Client: What is the target, and where is the binding site?

Consultant: It is a bacterial protein, or possibly one domain of it, annotated as a twin-arginine translocation pathway signal. The site is mostly helical, with a loop alongside. All structures and binding effects here are computed predictions, with no experimental measurements behind them.

Client: Here is the target sequence: MNRRQFLTAAAWTPIVVVLGAKLTATIRPYPLQHLLTQLRALKHDALRSSGSWTVSEILQHCAQSIRYSISGYPQAYSALFQNTAGKLALNLFAATGSMHHPLDQPIPGAPALIPELPNDVALHELTFELQQFINWQGPLAPHFAYGSLTKAQYYSVHYLHLQSHLAEIS

And here is the starting binder, a 64-residue minibinder: MTEEERKVMLEVVEKYHKEGVIRPKSIYLKAIGDYKKFKKKFPNSDIDLLDFFYFLKFELEKLQ

A model of the two together, with the target as the first chain:
């Protein structure tokens, strides 16, 4: 996702509404463990994508996003962007419980997705990385758009990001 | 699958096991190159890349 597309998605809600939502918002618990259980129950050979990415590509993209929260994103937006527009977008997503962004934009600088990678392999990658993140007690890398995040903030970011992409899988 | 094809694939399994190649994506990526070698040796084989990959994955899982 480039900065223009990110800003376009984040500007969905007027600033006045965002400030109001932030003042009344609570940090919602998003149990990644429950999502992990749901992912492990999926019938990988029956899955269909409603978006421009295949099921495998969606799953690989989600796995990359989670892995980079530990190992570090290959590229990042400027600190100025992260501390302004990035933090505003994060607050909006947390307050609304929903992440709106283009669902076919690769992570900046990440390796290309492999369209022919089998669904079960891609699903294993996602569940593996999600389990690793849940168990991780070490330092977390800054998010490419949001900058430094606590474990709790990253927990919410990963949940919202996965939910937005998984909405294209049936 | 012929006995000769199976023998060659089991040699690949042993190589991956010895190298610690057990994560399914890692097996898949490495199998692309080894499948090209396999297909050169057995050009008339009915075994495609996915057959080759899943054989390796299944056999490696038995060794865990």

Where do they meet?

Consultant: The binder's R23, in a loop, forms salt bridges with the target's E125 and E129. Its second helix contributes P24, K25 and Y28, and its third F53 and Y54. Together they cover the target from L117 to E129.

Client: The binder's L29, in the second helix, only grazes the target's I114. Does the swap L29I make it stickier in the predictions?

Consultant: No, it is predicted to be about equally sticky. Isoleucine does rest against I114, but this contact seems to add little. The starting design remains the baseline, against which the next mutant is judged.

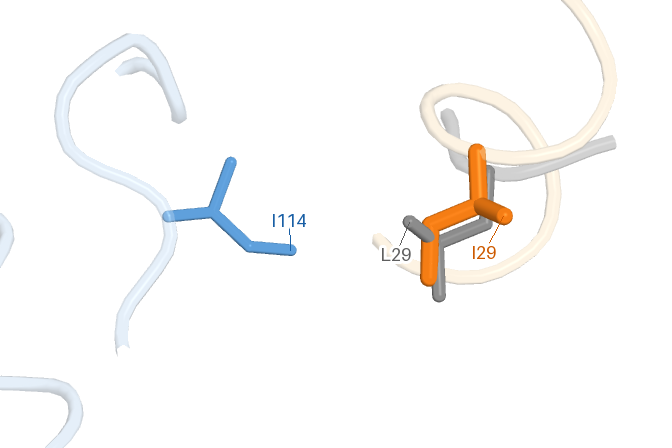
L29I beside the target's I114, with the old side chain in gray, the new one in orange and target residues in blue. In every panel, a dashed line is a polar contact in that particular model; the text goes by what most predictions agree on, which may be fewer bonds.

Client: The binder's Y54 lies against the target's P118 and D120 and hydrogen-bonds to D120. True or false: with Y54E, predicted binding falls below the baseline.

Consultant: True, it is predicted to bind less well, and the mutant has no reliable docked position. Glutamate removes the ring and would bring a negative charge near D120, probably an unwelcome pairing. Y54 stays.

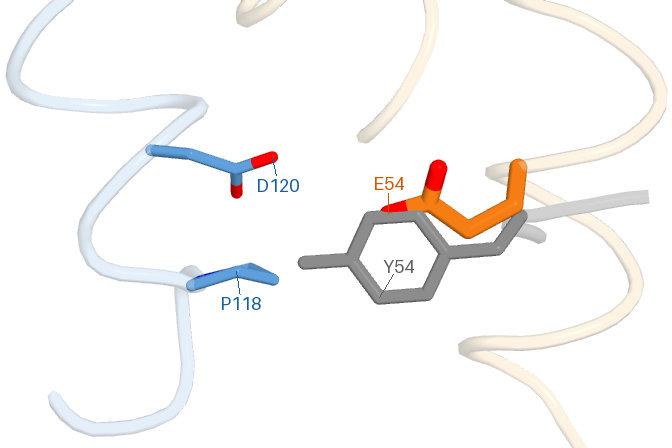
Y54E with the target's P118 and D120.

Client: The binder's K25 rests against the target's E125. Is K25Y deleterious to predicted binding?

Consultant: No, it is predicted to be advantageous. Tyrosine keeps the E125 contact and also reaches the target's L117, while the binder's L50 now meets P118. The lysine makes no salt bridge, so a ring covering nonpolar surface is plausibly a better use of the position. K25Y joins the baseline.

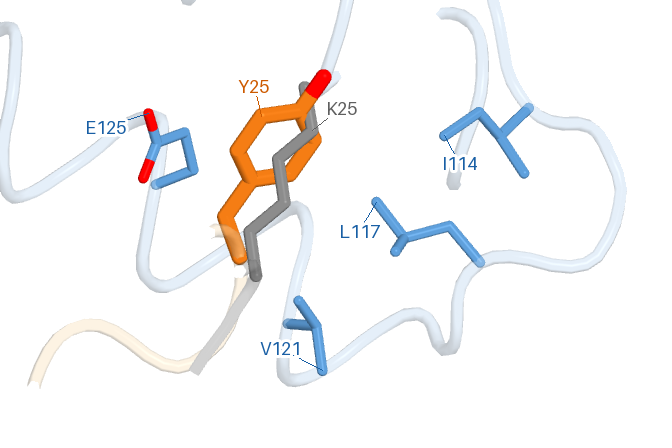
K25Y among the target's I114, L117, V121 and E125.

Client: The binder's Y28 sits on L117 and P118 in the target's loop. Would you expect Y28R to help engagement?

Consultant: No, it should hinder engagement severely, and no convincing pose emerges. A flexible, charged side chain is probably a poor substitute for tyrosine against those two nonpolar residues. Y28 is kept.

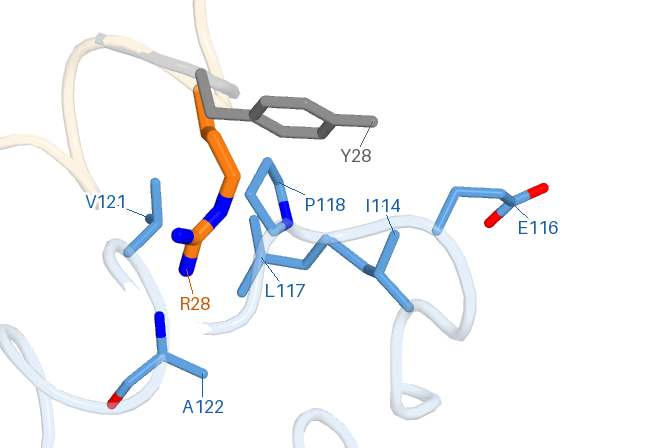
Y28R laid onto the earlier design's pose, with the target's I114, E116, L117, P118, V121 and A122.

Client: Besides its salt bridges to E125 and E129, the binder's R23 leans on the target's F128. Would R23F be a gain or a loss?

Consultant: A large predicted loss, with the binder's placement left uncertain. Phenylalanine might lie against F128, but it cannot pair with either glutamate, which is the likely trouble.

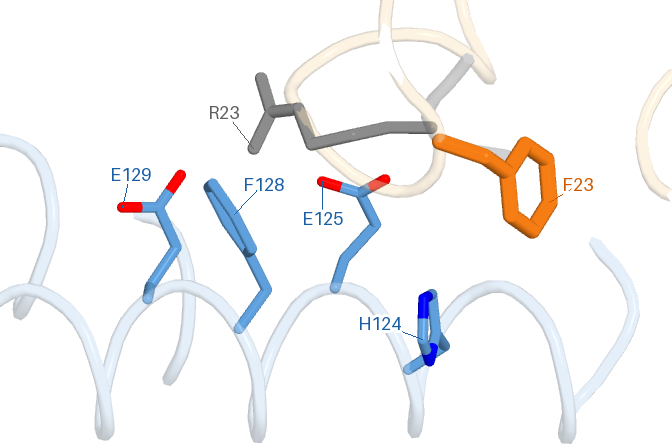
R23F near the target's H124, E125, F128 and E129.

Client: Can R23A, with a small side chain in place of that salt-bridging arginine, out-bind the baseline?

Consultant: No, it is predicted to fall far short, again without a dependable pose. Alanine is too small to crowd anything, so both results suggest that the cost comes from losing arginine's charge and reach. R23 stays.

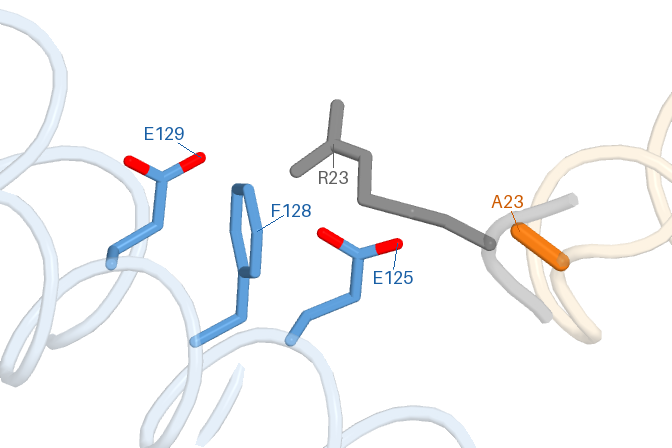
R23A with the target's E125, F128 and E129.

Client: In the binder's third helix, K57 just brushes the target's D120. Does K57F make the binder stickier?

Consultant: Yes, it is predicted to be much stickier. Phenylalanine settles against the target's H124, and the interface shifts. The binder's I22 gains contact with F128, and P24 trades V121 for E125. R23 loses its bridge to E125, keeps the one to E129 and comes near the target's like-charged R67. L50 leaves P118. The ring contact and the repositioning may both contribute. The baseline becomes K25Y+K57F.

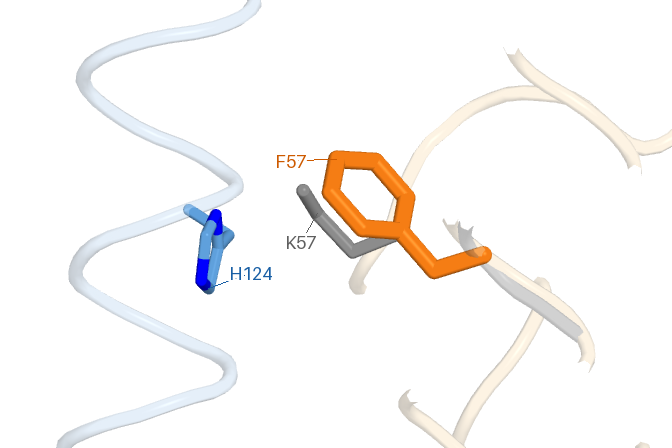
K57F at the target's H124, with the old binder laid onto the new pose.

Client: The binder's Y28 now touches the target's L117, P118 and V121. True or false: with Y28F, the binder no longer binds as well as the baseline.

Consultant: True, it is predicted to bind far less well. Yet phenylalanine touches the same three residues. The missing hydroxyl apparently matters, though the contacts do not reveal why. The tyrosine stays.

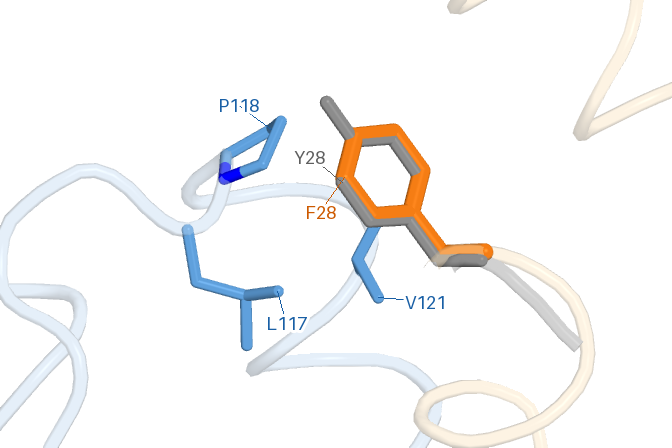
Y28F against the target's L117, P118 and V121.

Client: The binder's F53, in the third helix, rests on the target's V121. Is F53M deleterious?

Consultant: Yes, the prediction is strongly deleterious, with no trustworthy binding position. Methionine is also hydrophobic, but it is slender and flexible, so this spot may need the broad, rigid face of a ring. The swap is dropped.

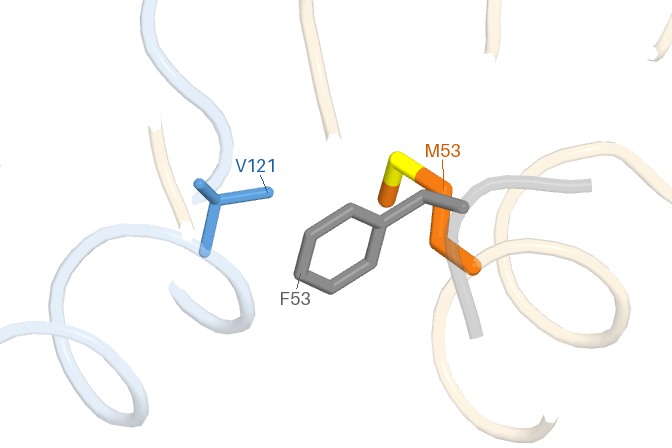
F53M beside the target's V121.

Client: The binder's Y54 now hydrogen-bonds to the target's H44 and D120, and lies against D120 and H124. Would you expect Y54F to help?

Consultant: No, it should hinder engagement. The ring still meets D120 and H124, but both hydrogen bonds vanish with the hydroxyl. Taken with Y54E, this suggests the position wants an uncharged ring that can hydrogen-bond. Y54 remains.

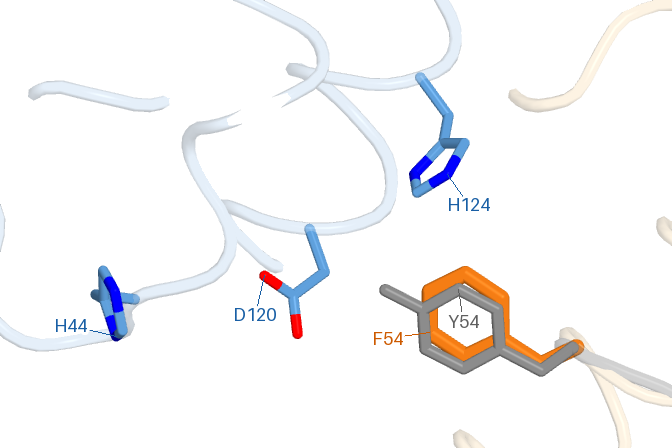
Y54F with the target's H44, D120 and H124.

Client: The binder's F57 sits against the target's H124. Would F57Y be a gain or a loss?

Consultant: Neither one, by the predictions. Tyrosine makes the same H124 contact, and its hydroxyl picks up no hydrogen bond to the target. The ring seems to be what counts, and the baseline keeps F57.

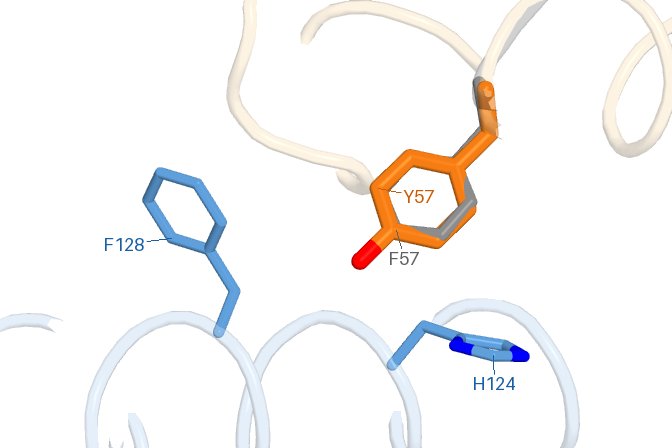
F57Y near the target's H124 and F128.

Client: In this baseline, the binder's R23 bridges to E129 and touches both F128 and the target's positively charged R67. Can R23I out-bind it?

Consultant: No, it falls far short in the predictions, and its docking is unresolved. Isoleucine would remove any repulsion from R67, but also the E129 salt bridge, which appears to be worth more.

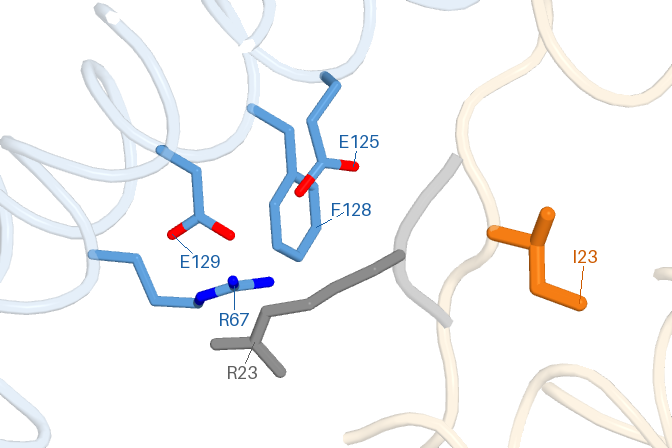
R23I laid onto the earlier design's pose, with the target's R67, E125, F128 and E129.

Client: Take that same arginine, between the target's R67 and E129. Does reversing its charge with R23E make the binder stickier?

Consultant: No, it is predicted to be far less sticky, with no credible pose. Glutamate could in principle pair with R67, but it would also face the acidic E125 and E129. Every replacement tried here lacks a positive charge, which is probably their shared problem. R23 is retained.

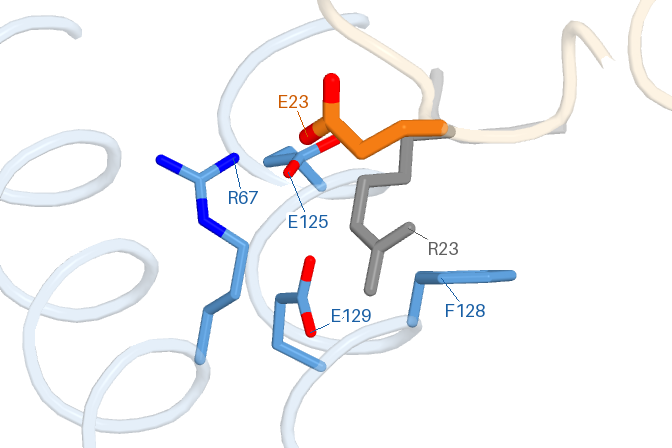
R23E laid onto the earlier design's pose, near the target's R67, E125, F128 and E129.

Client: Back to the binder's F53, which touches the target's V121. True or false: with F53W, the binder no longer matches the baseline.

Consultant: False; it is predicted to bind better now. Tryptophan spans D120, V121 and H124 on the target's helix. The binder's L50 regains P118, while Y54 gives up its contact with H124. A wider ring probably covers this surface more fully, which also fits the methionine result. The baseline is now K25Y+F53W+K57F.

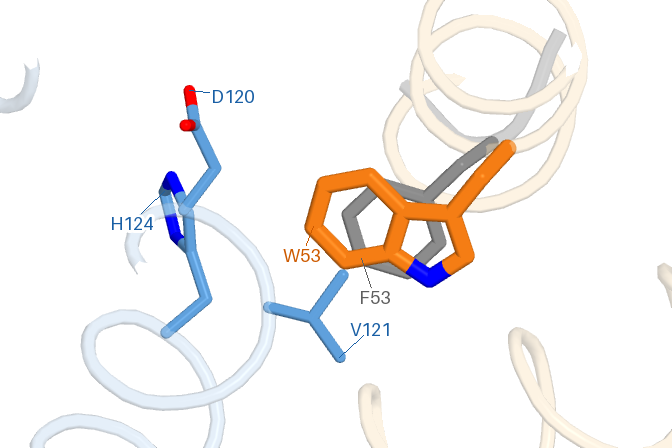
F53W against the target's D120, V121 and H124.

Client: The binder's Y28 still lies on the target's L117, P118 and V121. Is Y28H deleterious?

Consultant: Yes, it is predicted to be highly deleterious. Histidine reaches all three, but the binder's L50 loses P118 and W53 loses D120. Tyrosine's full length may help seat the binder, although that is tentative, since phenylalanine also fares badly while keeping its contacts. The baseline is unchanged.

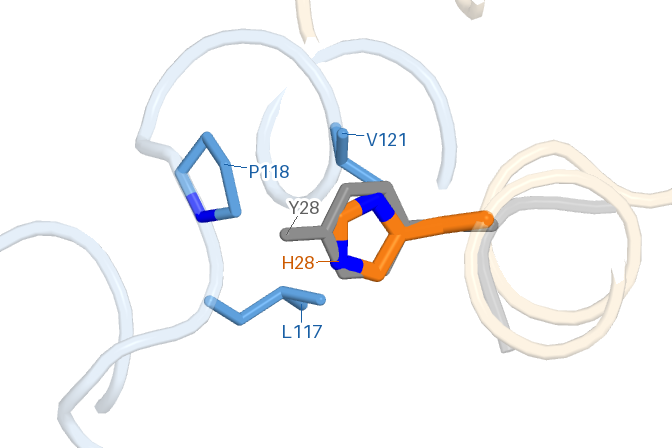
Y28H with the target's L117, P118 and V121.

Client: Would you expect Y28V, putting a compact hydrophobic residue on that same three-residue patch, to help engagement?

Consultant: No, it should hinder engagement badly, and the mutant cannot be placed with any confidence. Valine is probably too short to cover the patch. Given the phenylalanine result too, hydrophobicity alone seems insufficient, so Y28 stays.

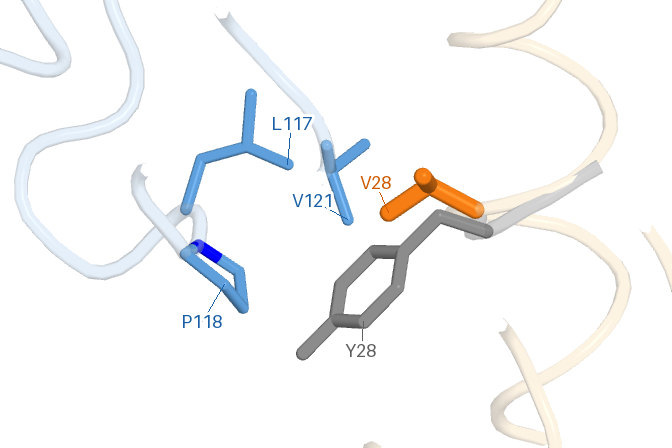
Y28V laid onto the earlier design's pose, beside the target's L117, P118 and V121.

Client: The binder's P24, at the start of the second helix, nestles against the target's H124, E125 and F128. Would P24V be a gain or a loss?

Consultant: A heavy predicted loss, with no well-defined pose. Proline restricts the backbone and often suits the start of a helix. It may both fit this surface and help position the neighboring R23 in a way valine cannot. P24 is kept.

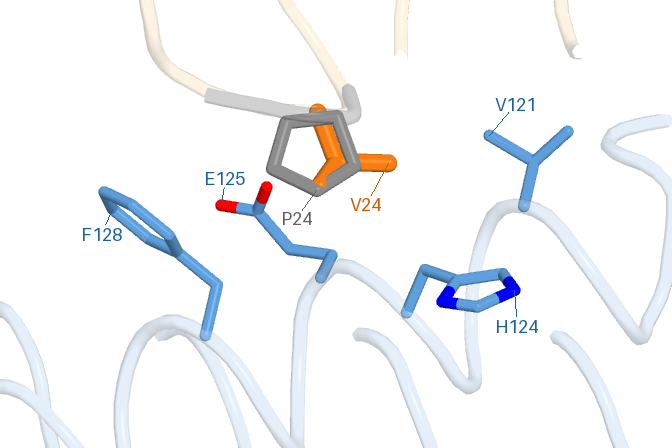
P24V among the target's V121, H124, E125 and F128.

Client: The binder's K41, in the second helix, has no lasting contact with the target. Can the K41R mutant out-bind the baseline?

Consultant: No, it ties in the predictions. Arginine makes no lasting contact either, so this exchange of positive residues probably goes unnoticed by the target. The baseline keeps K41.

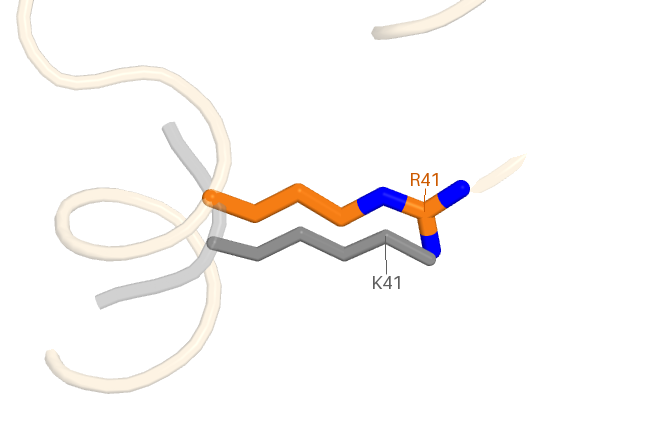
K41R, with no target residue close enough to be drawn.

Client: Which design comes out best overall?

Consultant: K25Y+F53W+K57F. It is predicted to bind far better than the starting design, and its interface is modelled with confidence.

Its sequence is: MTEEERKVMLEVVEKYHKEGVIRPYSIYLKAIGDYKKFKKKFPNSDIDLLDFWYFLFFELEKLQ

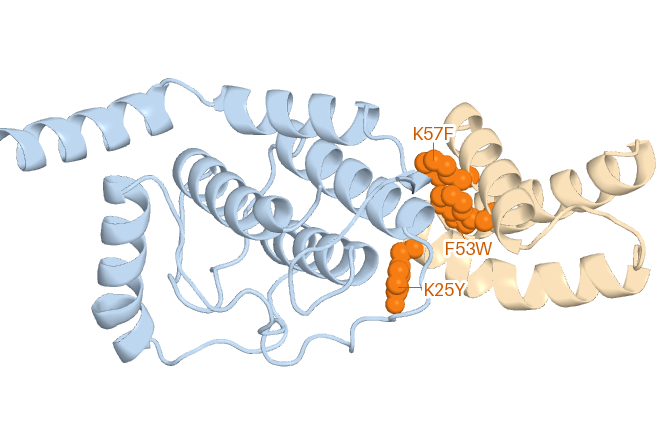
The whole final complex, with the target in pale blue, the binder in pale orange and the side chains that differ from the start as orange spheres.

Client: So what does this target want from a binder?

Consultant: The predictions favor aromatic rings along the target's helix and adjoining loop, with a salt bridge at one end. On the binder, that means R23 pairing with the target's E129, even with R67 nearby, and P24 fitting against H124, E125 and F128. Y25 covers I114, L117 and E125, with a backbone hydrogen bond to E125. Position 28 favors tyrosine specifically, over L117, P118 and V121.

In the binder's third helix, the predictions favor tryptophan at 53, across the target's D120, V121 and H124, and tyrosine at 54 for hydrogen bonds to H44 and D120. At 57, either phenylalanine or tyrosine suits H124. The binder's I22 and L50 add nonpolar contacts, though neither is tested by a swap.

They argue against a neutral or acidic residue at 23, valine at 24, methionine at 53, and glutamate or phenylalanine at 54. Replacing Y28 is disfavored too, even with a similar ring that appears to keep the same contacts. Conservative swaps at 29 and 41 make little predicted difference.